Designing a nanobody against a DUF1971 protein

How can one binder suit both greasy and charged surfaces? This site on a DUF1971 domain-containing protein from Rhodospirillales mixes aromatic rings and a small nonpolar helix with lysine, arginine and exposed backbone. All structures and binding outcomes here are computed estimates, and none has been measured.

Target: MSRGPAGSVLLPDGSRPYKRTPVFTESTVPAALRADHSTKAGVWGLLQVNAGSLTYVVAETGEETVLDAGASAVIRPQERHRVVIDGPVEFFVEFHRVGGG

Starting nanobody: QVQLVETGGGLVQPGGSLKLSCAASGSLSDFLEVGWYRQAPGKQRELVATMFFYGTTYSEDSVKGRFTISRDNAKNTVYLQMNSLKPEDTAVYYCNAVGFAADNGHYWGQGTQVTVSS

Modelled complex:
Amino acid sequence: MSRGPAGSVLLPDGSRPYKRTPVFTESTVPAALRADHSTKAGVWGLLQVNAGSLTYVVAETGEETVLDAGASAVIRPQERHRVVIDGPVEFFVEFHRVGGG
Amino acid sequence: QVQLVETGGGLVQPGGSLKLSCAASGSLSDFLEVGWYRQAPGKQRELVATMFFYGTTYSEDSVKGRFTISRDNAKNTVYLQMNSLKPEDTAVYYCNAVGFAADNGHYWGQGTQVTVSS
Repeated sequence: MSRGPAGSVLLPDGSRPYKRTPVFTESTVPAALRADHSTKAGVWGLLQVNAGSLTYVVAETGEETVLDAGASAVIRPQERHRVVIDGPVEFFVEFHRVGGG
Repeated sequence: QVQLVETGGGLVQPGGSLKLSCAASGSLSDFLEVGWYRQAPGKQRELVATMFFYGTTYSEDSVKGRFTISRDNAKNTVYLQMNSLKPEDTAVYYCNAVGFAADNGHYWGQGTQVTVSS
């Protein structure tokens, strides 16, 4: 049904994908993604859940968004965040950049 | 297939330093992250520090300020500089890379022993 990026944030106009992670599960997710981390300036992410669920947490605000199958979250450059995984999940991250990168 | 080769482990006294190296068989740009895990006897493997492809790093709180991760892209090598070593840092240290390929994503080295003992 309804599913959107956390906080209704959209990727910027003119962004384009350039890298995509493998599909991670609760057993293969890199540990660093479960801890507060960020991308650098100019690096956007689109976290997409294929199955199960996870919670996307923005560290600075404490905002939590539960993402289930078909849902996504936009990862803003330099924004500290983490994923919380308490059960089965399949998800991946697609990295995007704008213009001259 | 990706190969990761760790070097630089050894025996060191408390307060000492070691620098670990992880040489990758391919370009570091092919990985989401390359970093270091460790496993002490009887314990689960735990993340120590890692570097994402865009250059930011993550380190566990227990090693922050003491361990520094870095890389040399020309040599396809990631380093872990370990300072102010403590007996609790004793473990096998594994290089880990998470690839962008369609596979399961994780690649592991064979490990290098670090022993901190007086």

Numbering runs sequentially along each chain, without an antibody scheme. Residues belong to the binder unless marked as the target's. Each round mutates the incumbent, the best design so far, and is compared with it.

1. In CDR2, Tyr54 lies against target Thr39, Lys40, Val43 and Phe95, while Gly99 in CDR3 grazes target Pro22. Do Tyr54Asp and Gly99Arg compromise binding? Result: no, they are a predicted improvement, and both enter the incumbent. Asp54 gives up most of the ring's packing but adds a hydrogen bond to the target Lys40 backbone; Arg99 still only grazes. A short acid may suit this lysine-bearing loop, though either mutation could be responsible.

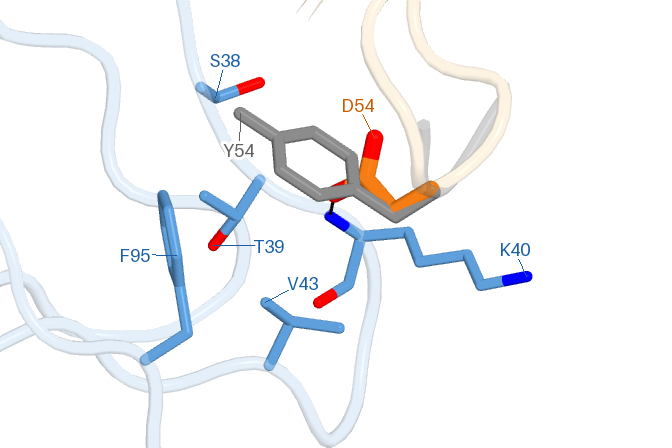
Tyr54Asp near target Thr39, Lys40, Val43 and Phe95, with the old side chain gray, the new one orange and target residues blue. Only one of the repeated predictions is pictured each time, with dashes for its possible hydrogen bonds; the text follows the consensus of the predictions, so the two can differ.

2. Ser29 in CDR1 hydrogen-bonds through its backbone to target Lys19, and Asp103 in CDR3 brushes target Pro22. What is the verdict on Ser29Lys with Asp103Ser? Result: neutral, by prediction, so the incumbent stays. Lys29 keeps the bond, probably because it needs no particular side chain, and Ser103 makes no lasting contact.

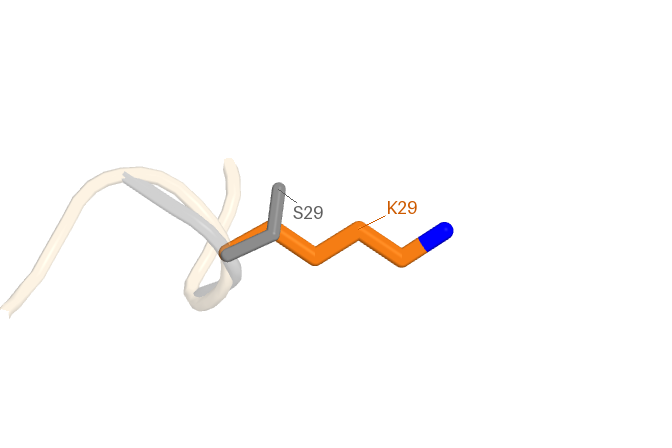
Ser29Lys, with no target residue close enough to draw.

3. Arg99 skims target Pro22, while His106 in CDR3 bonds to the target Thr28 backbone and rests on target Pro30. Is Arg99Trp with His106Trp a gain or a loss? Result: a large predicted loss. Trp106 keeps those contacts and Trp99 adds none, but framework Tyr37 and CDR2 Tyr58 leave target Ala31 and Ala32. The bulky rings may shift the binder off this helix.

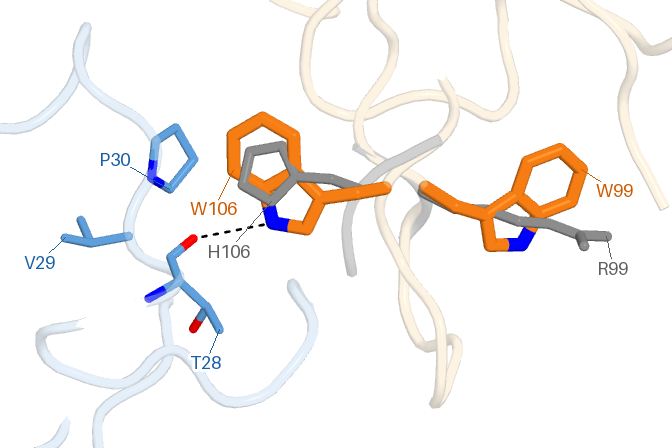
His106Trp and Arg99Trp, with target Thr28, Val29 and Pro30.

4. Asp54 bonds to target Lys40; Thr56, also in CDR2, bonds to the target Ser38 backbone and touches target Thr39 and Lys40. Do Asp54Ile and Thr56Ile make a stronger or weaker candidate? Result: far weaker, as modelled. No reliable binding arrangement emerges. Losing both polar side chains plausibly leaves the target loop's backbone poorly partnered.

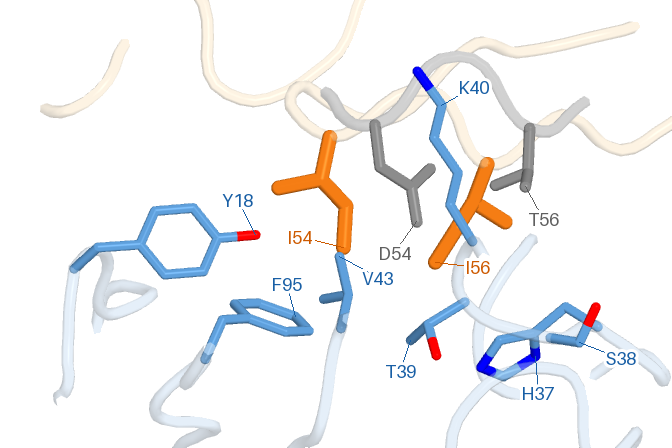
Asp54Ile and Thr56Ile near target Ser38, Thr39 and Lys40.

5. Asp54 holds target Lys40, and Arg99 sits lightly by target Pro22. Can we order Asp54Glu with Arg99Glu without fear of losing binding? Result: no, binding is expected to drop sharply. Glu54 reaches target Val43 but lacks aspartate's side-chain bond, and CDR3 Ala101 loses its backbone bond to target Arg20. Extra length at 54 or reversed charge at 99 could be responsible.

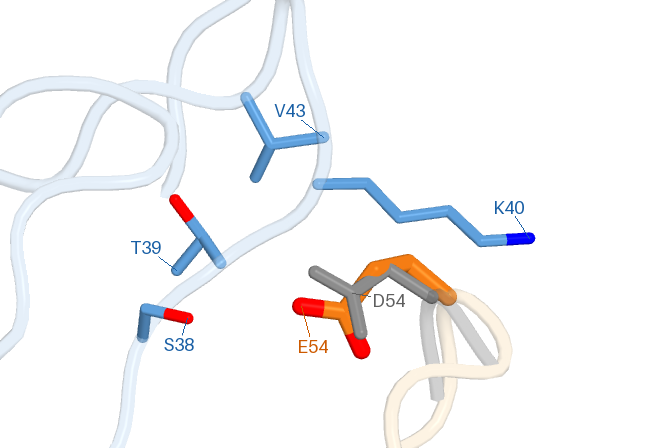
Asp54Glu beside target Thr39, Lys40 and Val43.

6. Ser29 bonds to target Lys19, and Thr56 to target Ser38. Do Ser29Trp and Thr56Tyr compromise binding? Result: no, the prediction roughly matches the incumbent, which stays. Trp29 retains the backbone bond. Tyr56 packs against target His37, Ser38 and Lys40, perhaps offsetting its lost hydrogen bond and the departure of Phe52 from target His37.

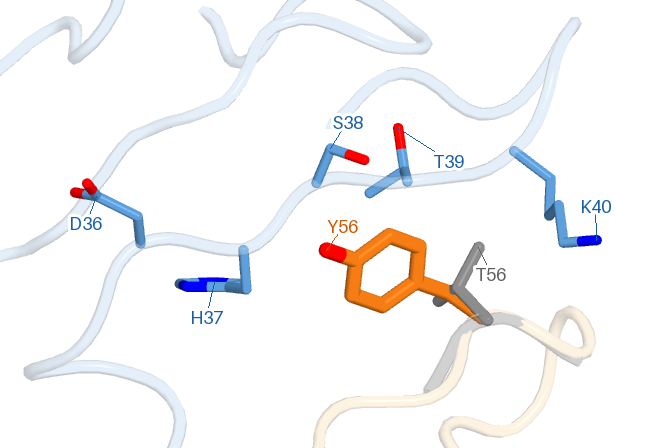
Thr56Tyr beside target His37, Ser38 and Lys40.

7. In CDR3, Asn104 grazes target Pro22 and His106 meets target Thr28 and Pro30. What is the verdict on Asn104Leu with His106Glu? Result: strongly detrimental, by prediction. The variant has no dependable placement. Glutamate may be a poor substitute for a ring that rests on proline and donates a hydrogen bond, but Leu104 could contribute too.

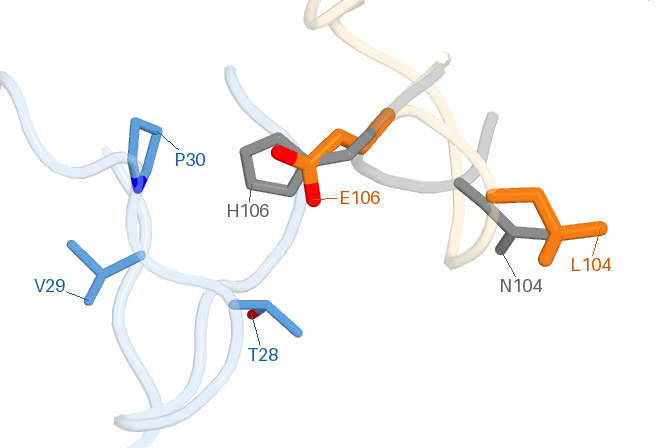
His106Glu and Asn104Leu laid onto the earlier design's pose, near target Thr28, Val29 and Pro30.

8. In CDR2, Phe52 covers target Ala32, Leu33 and His37, while Phe53 meets target Tyr18, Lys19 and Phe95. Is Phe52Asn with Phe53Val a gain or a loss? Result: a heavy computed loss. The complex cannot be modelled with confidence. These smaller side chains probably cannot replace the broad nonpolar faces of the rings.

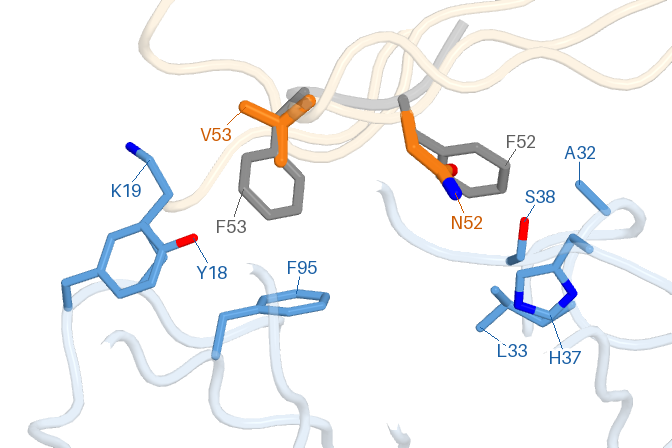
Phe52Asn and Phe53Val laid onto the earlier design's pose, near target Tyr18, Leu33, His37 and Phe95.

9. Ser29 bonds to target Lys19, and Phe100 in CDR3 nestles among target Lys19, Arg20, Thr21 and Phe95. Do Ser29Thr and Phe100Tyr make a stronger or weaker candidate? Result: much weaker, the prediction says. No trustworthy pose is found. Since position 29 has tolerated lysine and tryptophan, suspicion falls on fitting a hydroxyl at 100, although threonine's branching is not cleared.

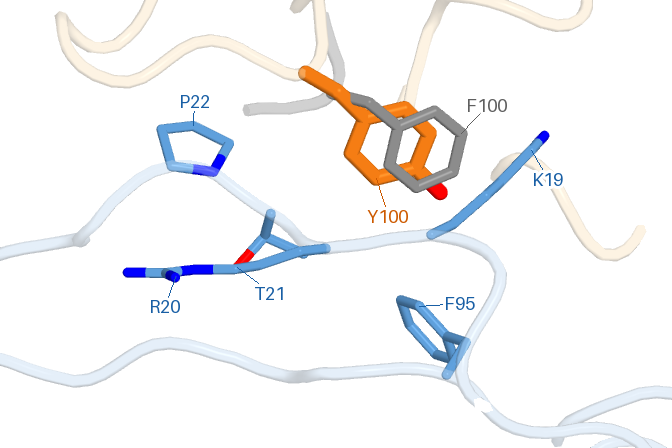
Phe100Tyr among target Lys19, Arg20, Thr21 and Phe95.

10. Leu32 in CDR1 touches target Thr21, Phe24 and Phe95; Arg99 skims target Pro22. Can we safely order Leu32Ile with Arg99Phe? Result: no, predicted binding falls steeply. Ile32 trades target Phe95 for target Pro22, Phe99 adds nothing, and Ser29 loses its bond, although Asp30 gains a salt bridge to target Lys19. Branching near the backbone may keep Ile32 from filling this hydrophobic patch.

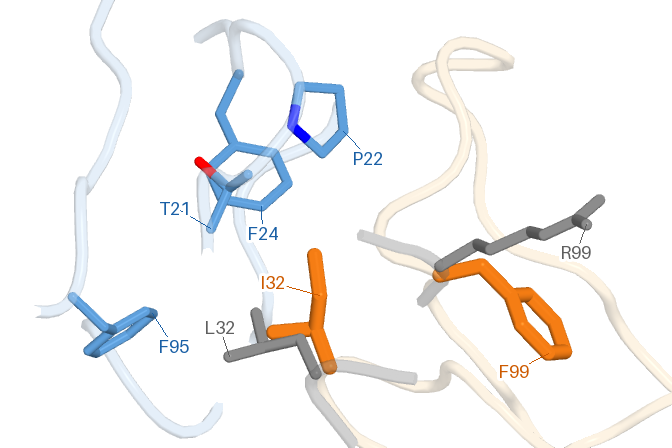
Leu32Ile and Arg99Phe, with target Thr21, Pro22, Phe24 and Phe95.

11. Leu32 sits against target Thr21, Phe24 and Phe95, and neighboring Glu33 lies on target Pro30. Do Leu32Phe and Glu33Leu compromise binding? Result: no, predicted binding improves, and both join the incumbent. Phe32 keeps leucine's partners and also reaches target Leu33. The binder's Leu33 stays on target Pro30, and Thr50 now meets target Ala32. Fuller nonpolar coverage is the likely benefit, but the credit cannot be divided.

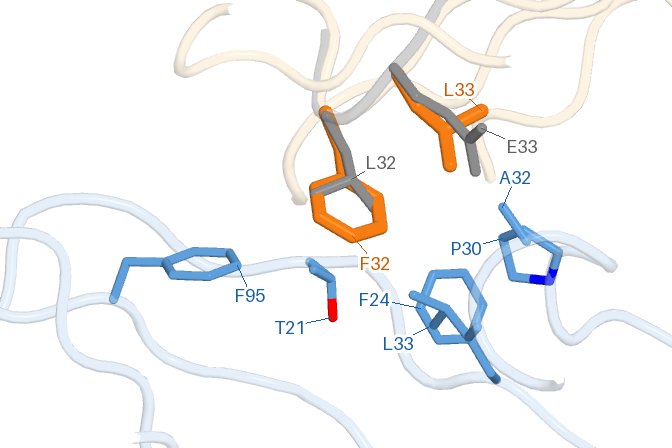
Leu32Phe and Glu33Leu, with target Phe24, Pro30, Leu33 and Phe95.

12. Thr50 in CDR2 touches target Ala32, and Ala101 pairs backbone to backbone with target Arg20. What is the verdict on Thr50Ile with Ala101Ile? Result: highly detrimental, as computed. Both contacts survive, while Tyr37 loses target Ala31. Crowding is possible, but the contacts do not explain so large a drop.

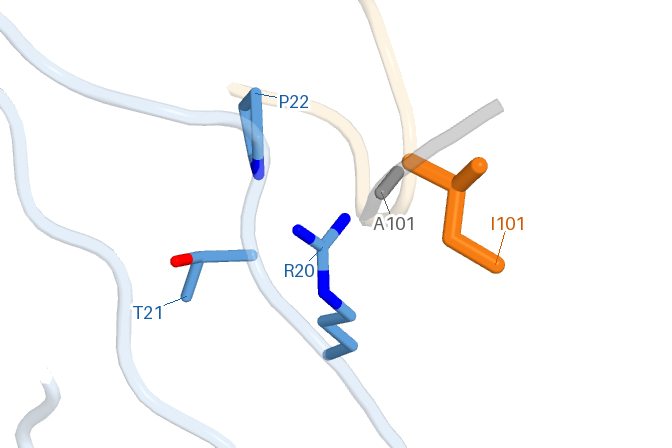
Ala101Ile beside target Arg20, Thr21 and Pro22.

13. Phe52 covers target Ala32, Leu33 and His37; Asp54 bonds to the target Lys40 backbone. Is Phe52Pro with Asp54Glu a gain or a loss? Result: a major predicted loss. Pro52 has no steady contact, Glu54 reaches target Tyr18, and Phe53 leaves target Tyr18 and Phe95. CDR2 seems to rearrange, and its new hydrogen bonds apparently cannot repay the lost aromatic packing.

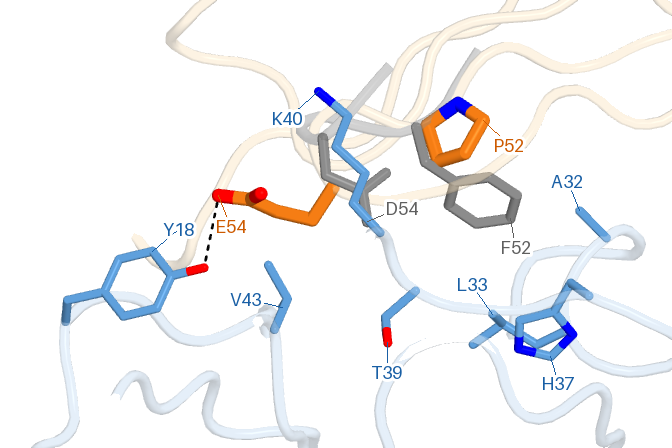
Phe52Pro and Asp54Glu, with target Tyr18, Leu33, His37 and Lys40.

14. Phe52 rests on target Ala32, Leu33 and His37, and Val98 in CDR3 on target Pro22 and Phe24. Do Phe52Tyr and Val98Leu make a stronger or weaker candidate? Result: far weaker, by prediction. Leu98 keeps valine's partners. Tyr52 bonds to the target Ala32 backbone but stops packing on the helix, as do Tyr37 and Thr50. The hydroxyl may push the helix away, though the larger Leu98 could also matter.

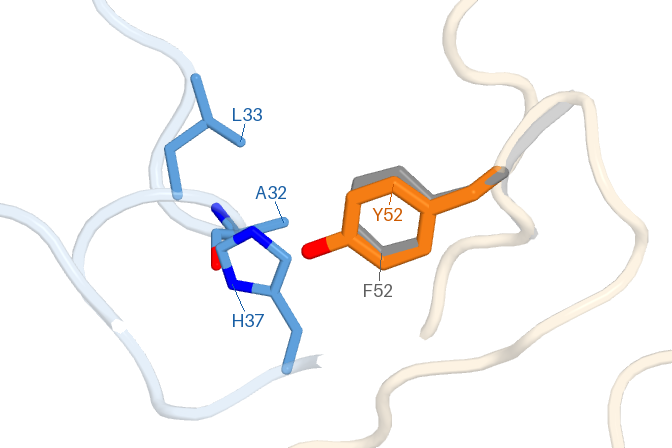
Phe52Tyr beside target Ala32, Leu33 and His37.

15. Gly55 in CDR2 brushes target Lys40, and Thr56 bonds to target Ser38. Can we order Gly55Asp with Thr56Val without losing binding? Result: yes, predicted binding holds about steady, and the incumbent stays. Asp55 finds no stable partner, while Val56 packs along target Ser38, Thr39 and Lys40. The Thr56 hydroxyl looks dispensable, which points toward position 54 in round 4.

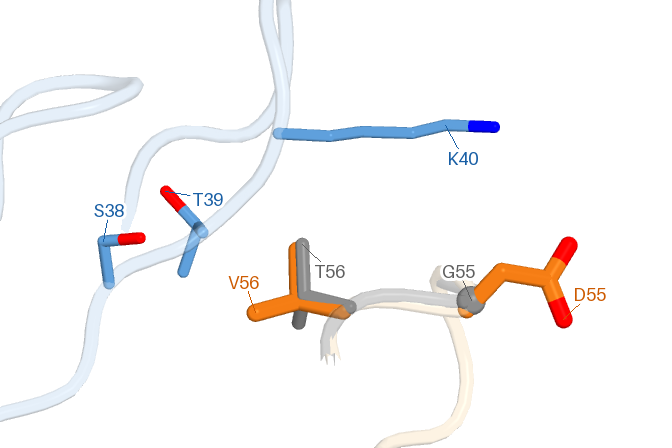
Gly55Asp and Thr56Val beside target Ser38, Thr39 and Lys40.

16. Phe32 touches target Thr21, Phe24, Leu33 and Phe95, while Asp54 bonds to target Lys40. Do the reversions Phe32Leu and Asp54Tyr compromise binding? Result: yes, severely, as modelled. Leu32 no longer reaches target Leu33. Tyr54 recovers its broad packing, but the Asp54 side-chain bond goes, along with the Ser29 and Thr56 bonds. Leu33 and Arg99 are apparently not enough without Phe32, Asp54 or both.

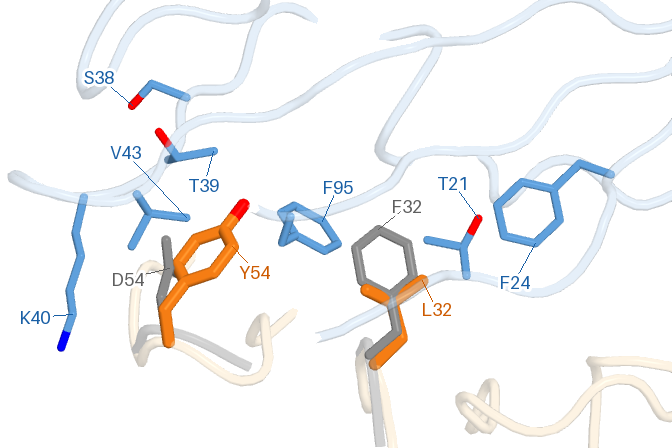
Phe32Leu and Asp54Tyr, with target Phe24, Lys40, Val43 and Phe95.

17. The binder's Leu33 lies on target Pro30, and Phe100 on target Lys19, Arg20 and Phe95. What is the verdict on Leu33Tyr with Phe100Asn? Result: very detrimental, by prediction. Tyr33 keeps its contact, but Asn100 retains only target Lys19. Losing the ring against target Phe95 is the likelier cause.

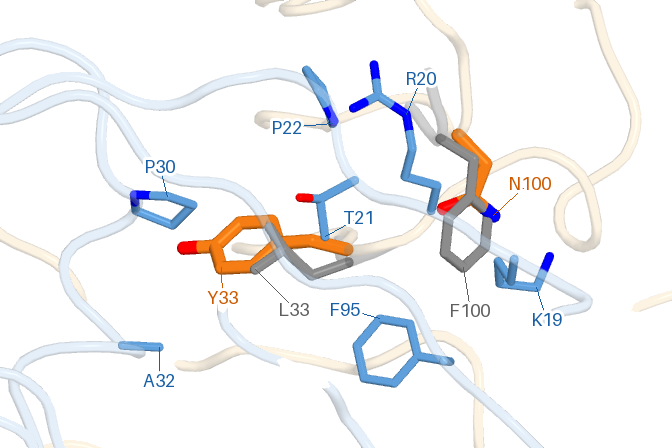
Leu33Tyr and Phe100Asn, with target Lys19, Arg20, Pro30 and Phe95.

18. Phe53 packs against target Tyr18, Val43 and Phe95, and Tyr58 against target Ala35. Is Phe53Met with Tyr58Ile a gain or a loss? Result: a large modelled loss. Met53 makes no lasting contact, and Ile58 shifts to target Ala32 and His37. A flexible chain may fill this aromatic patch less well than a ring.

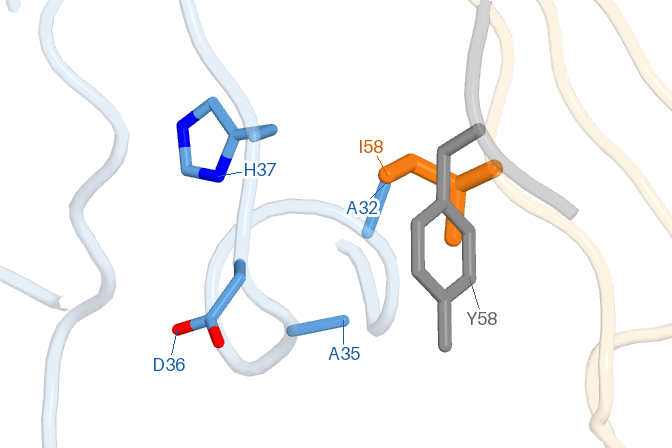
Tyr58Ile near target Ala32, Ala35 and His37.

The best design comes from round 11. It carries Leu32Phe, Glu33Leu, Tyr54Asp and Gly99Arg, has a confidently modelled interface, and is predicted to bind far better than the start.

Final nanobody: QVQLVETGGGLVQPGGSLKLSCAASGSLSDFFLVGWYRQAPGKQRELVATMFFDGTTYSEDSVKGRFTISRDNAKNTVYLQMNSLKPEDTAVYYCNAVRFAADNGHYWGQGTQVTVSS

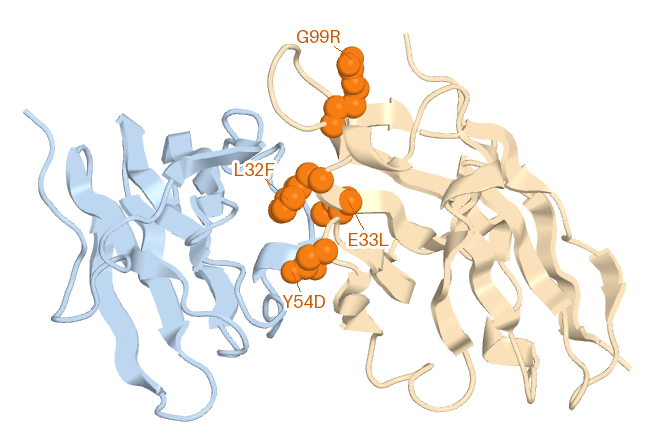
The final complex, target pale blue and binder pale orange, with side chains that differ from the start as orange spheres.

What does this target want? Every round pairs mutations, so single-position preferences remain inferences. The predictions favor phenylalanines at binder positions 32, 53 and 100 around target Phe95, and another at 52 against target Leu33 and His37. They favor nonpolar Leu33 on target Pro30, short acidic Asp54 at the target Lys40 backbone, and His106 by target Thr28. Tyr37, Leu47, Thr50 and Tyr58 line the target helix and its neighboring loop. Arg99 hardly touches the target, yet every variant replacing it fares much worse.

Positions 29, 55, 56 and 103 appear more forgiving. The predictions argue against removing the phenylalanine rings, adding hydroxyls to those at 52 or 100, lengthening Asp54 or making it hydrophobic, and adding bulk at 50, 98, 101 or 106.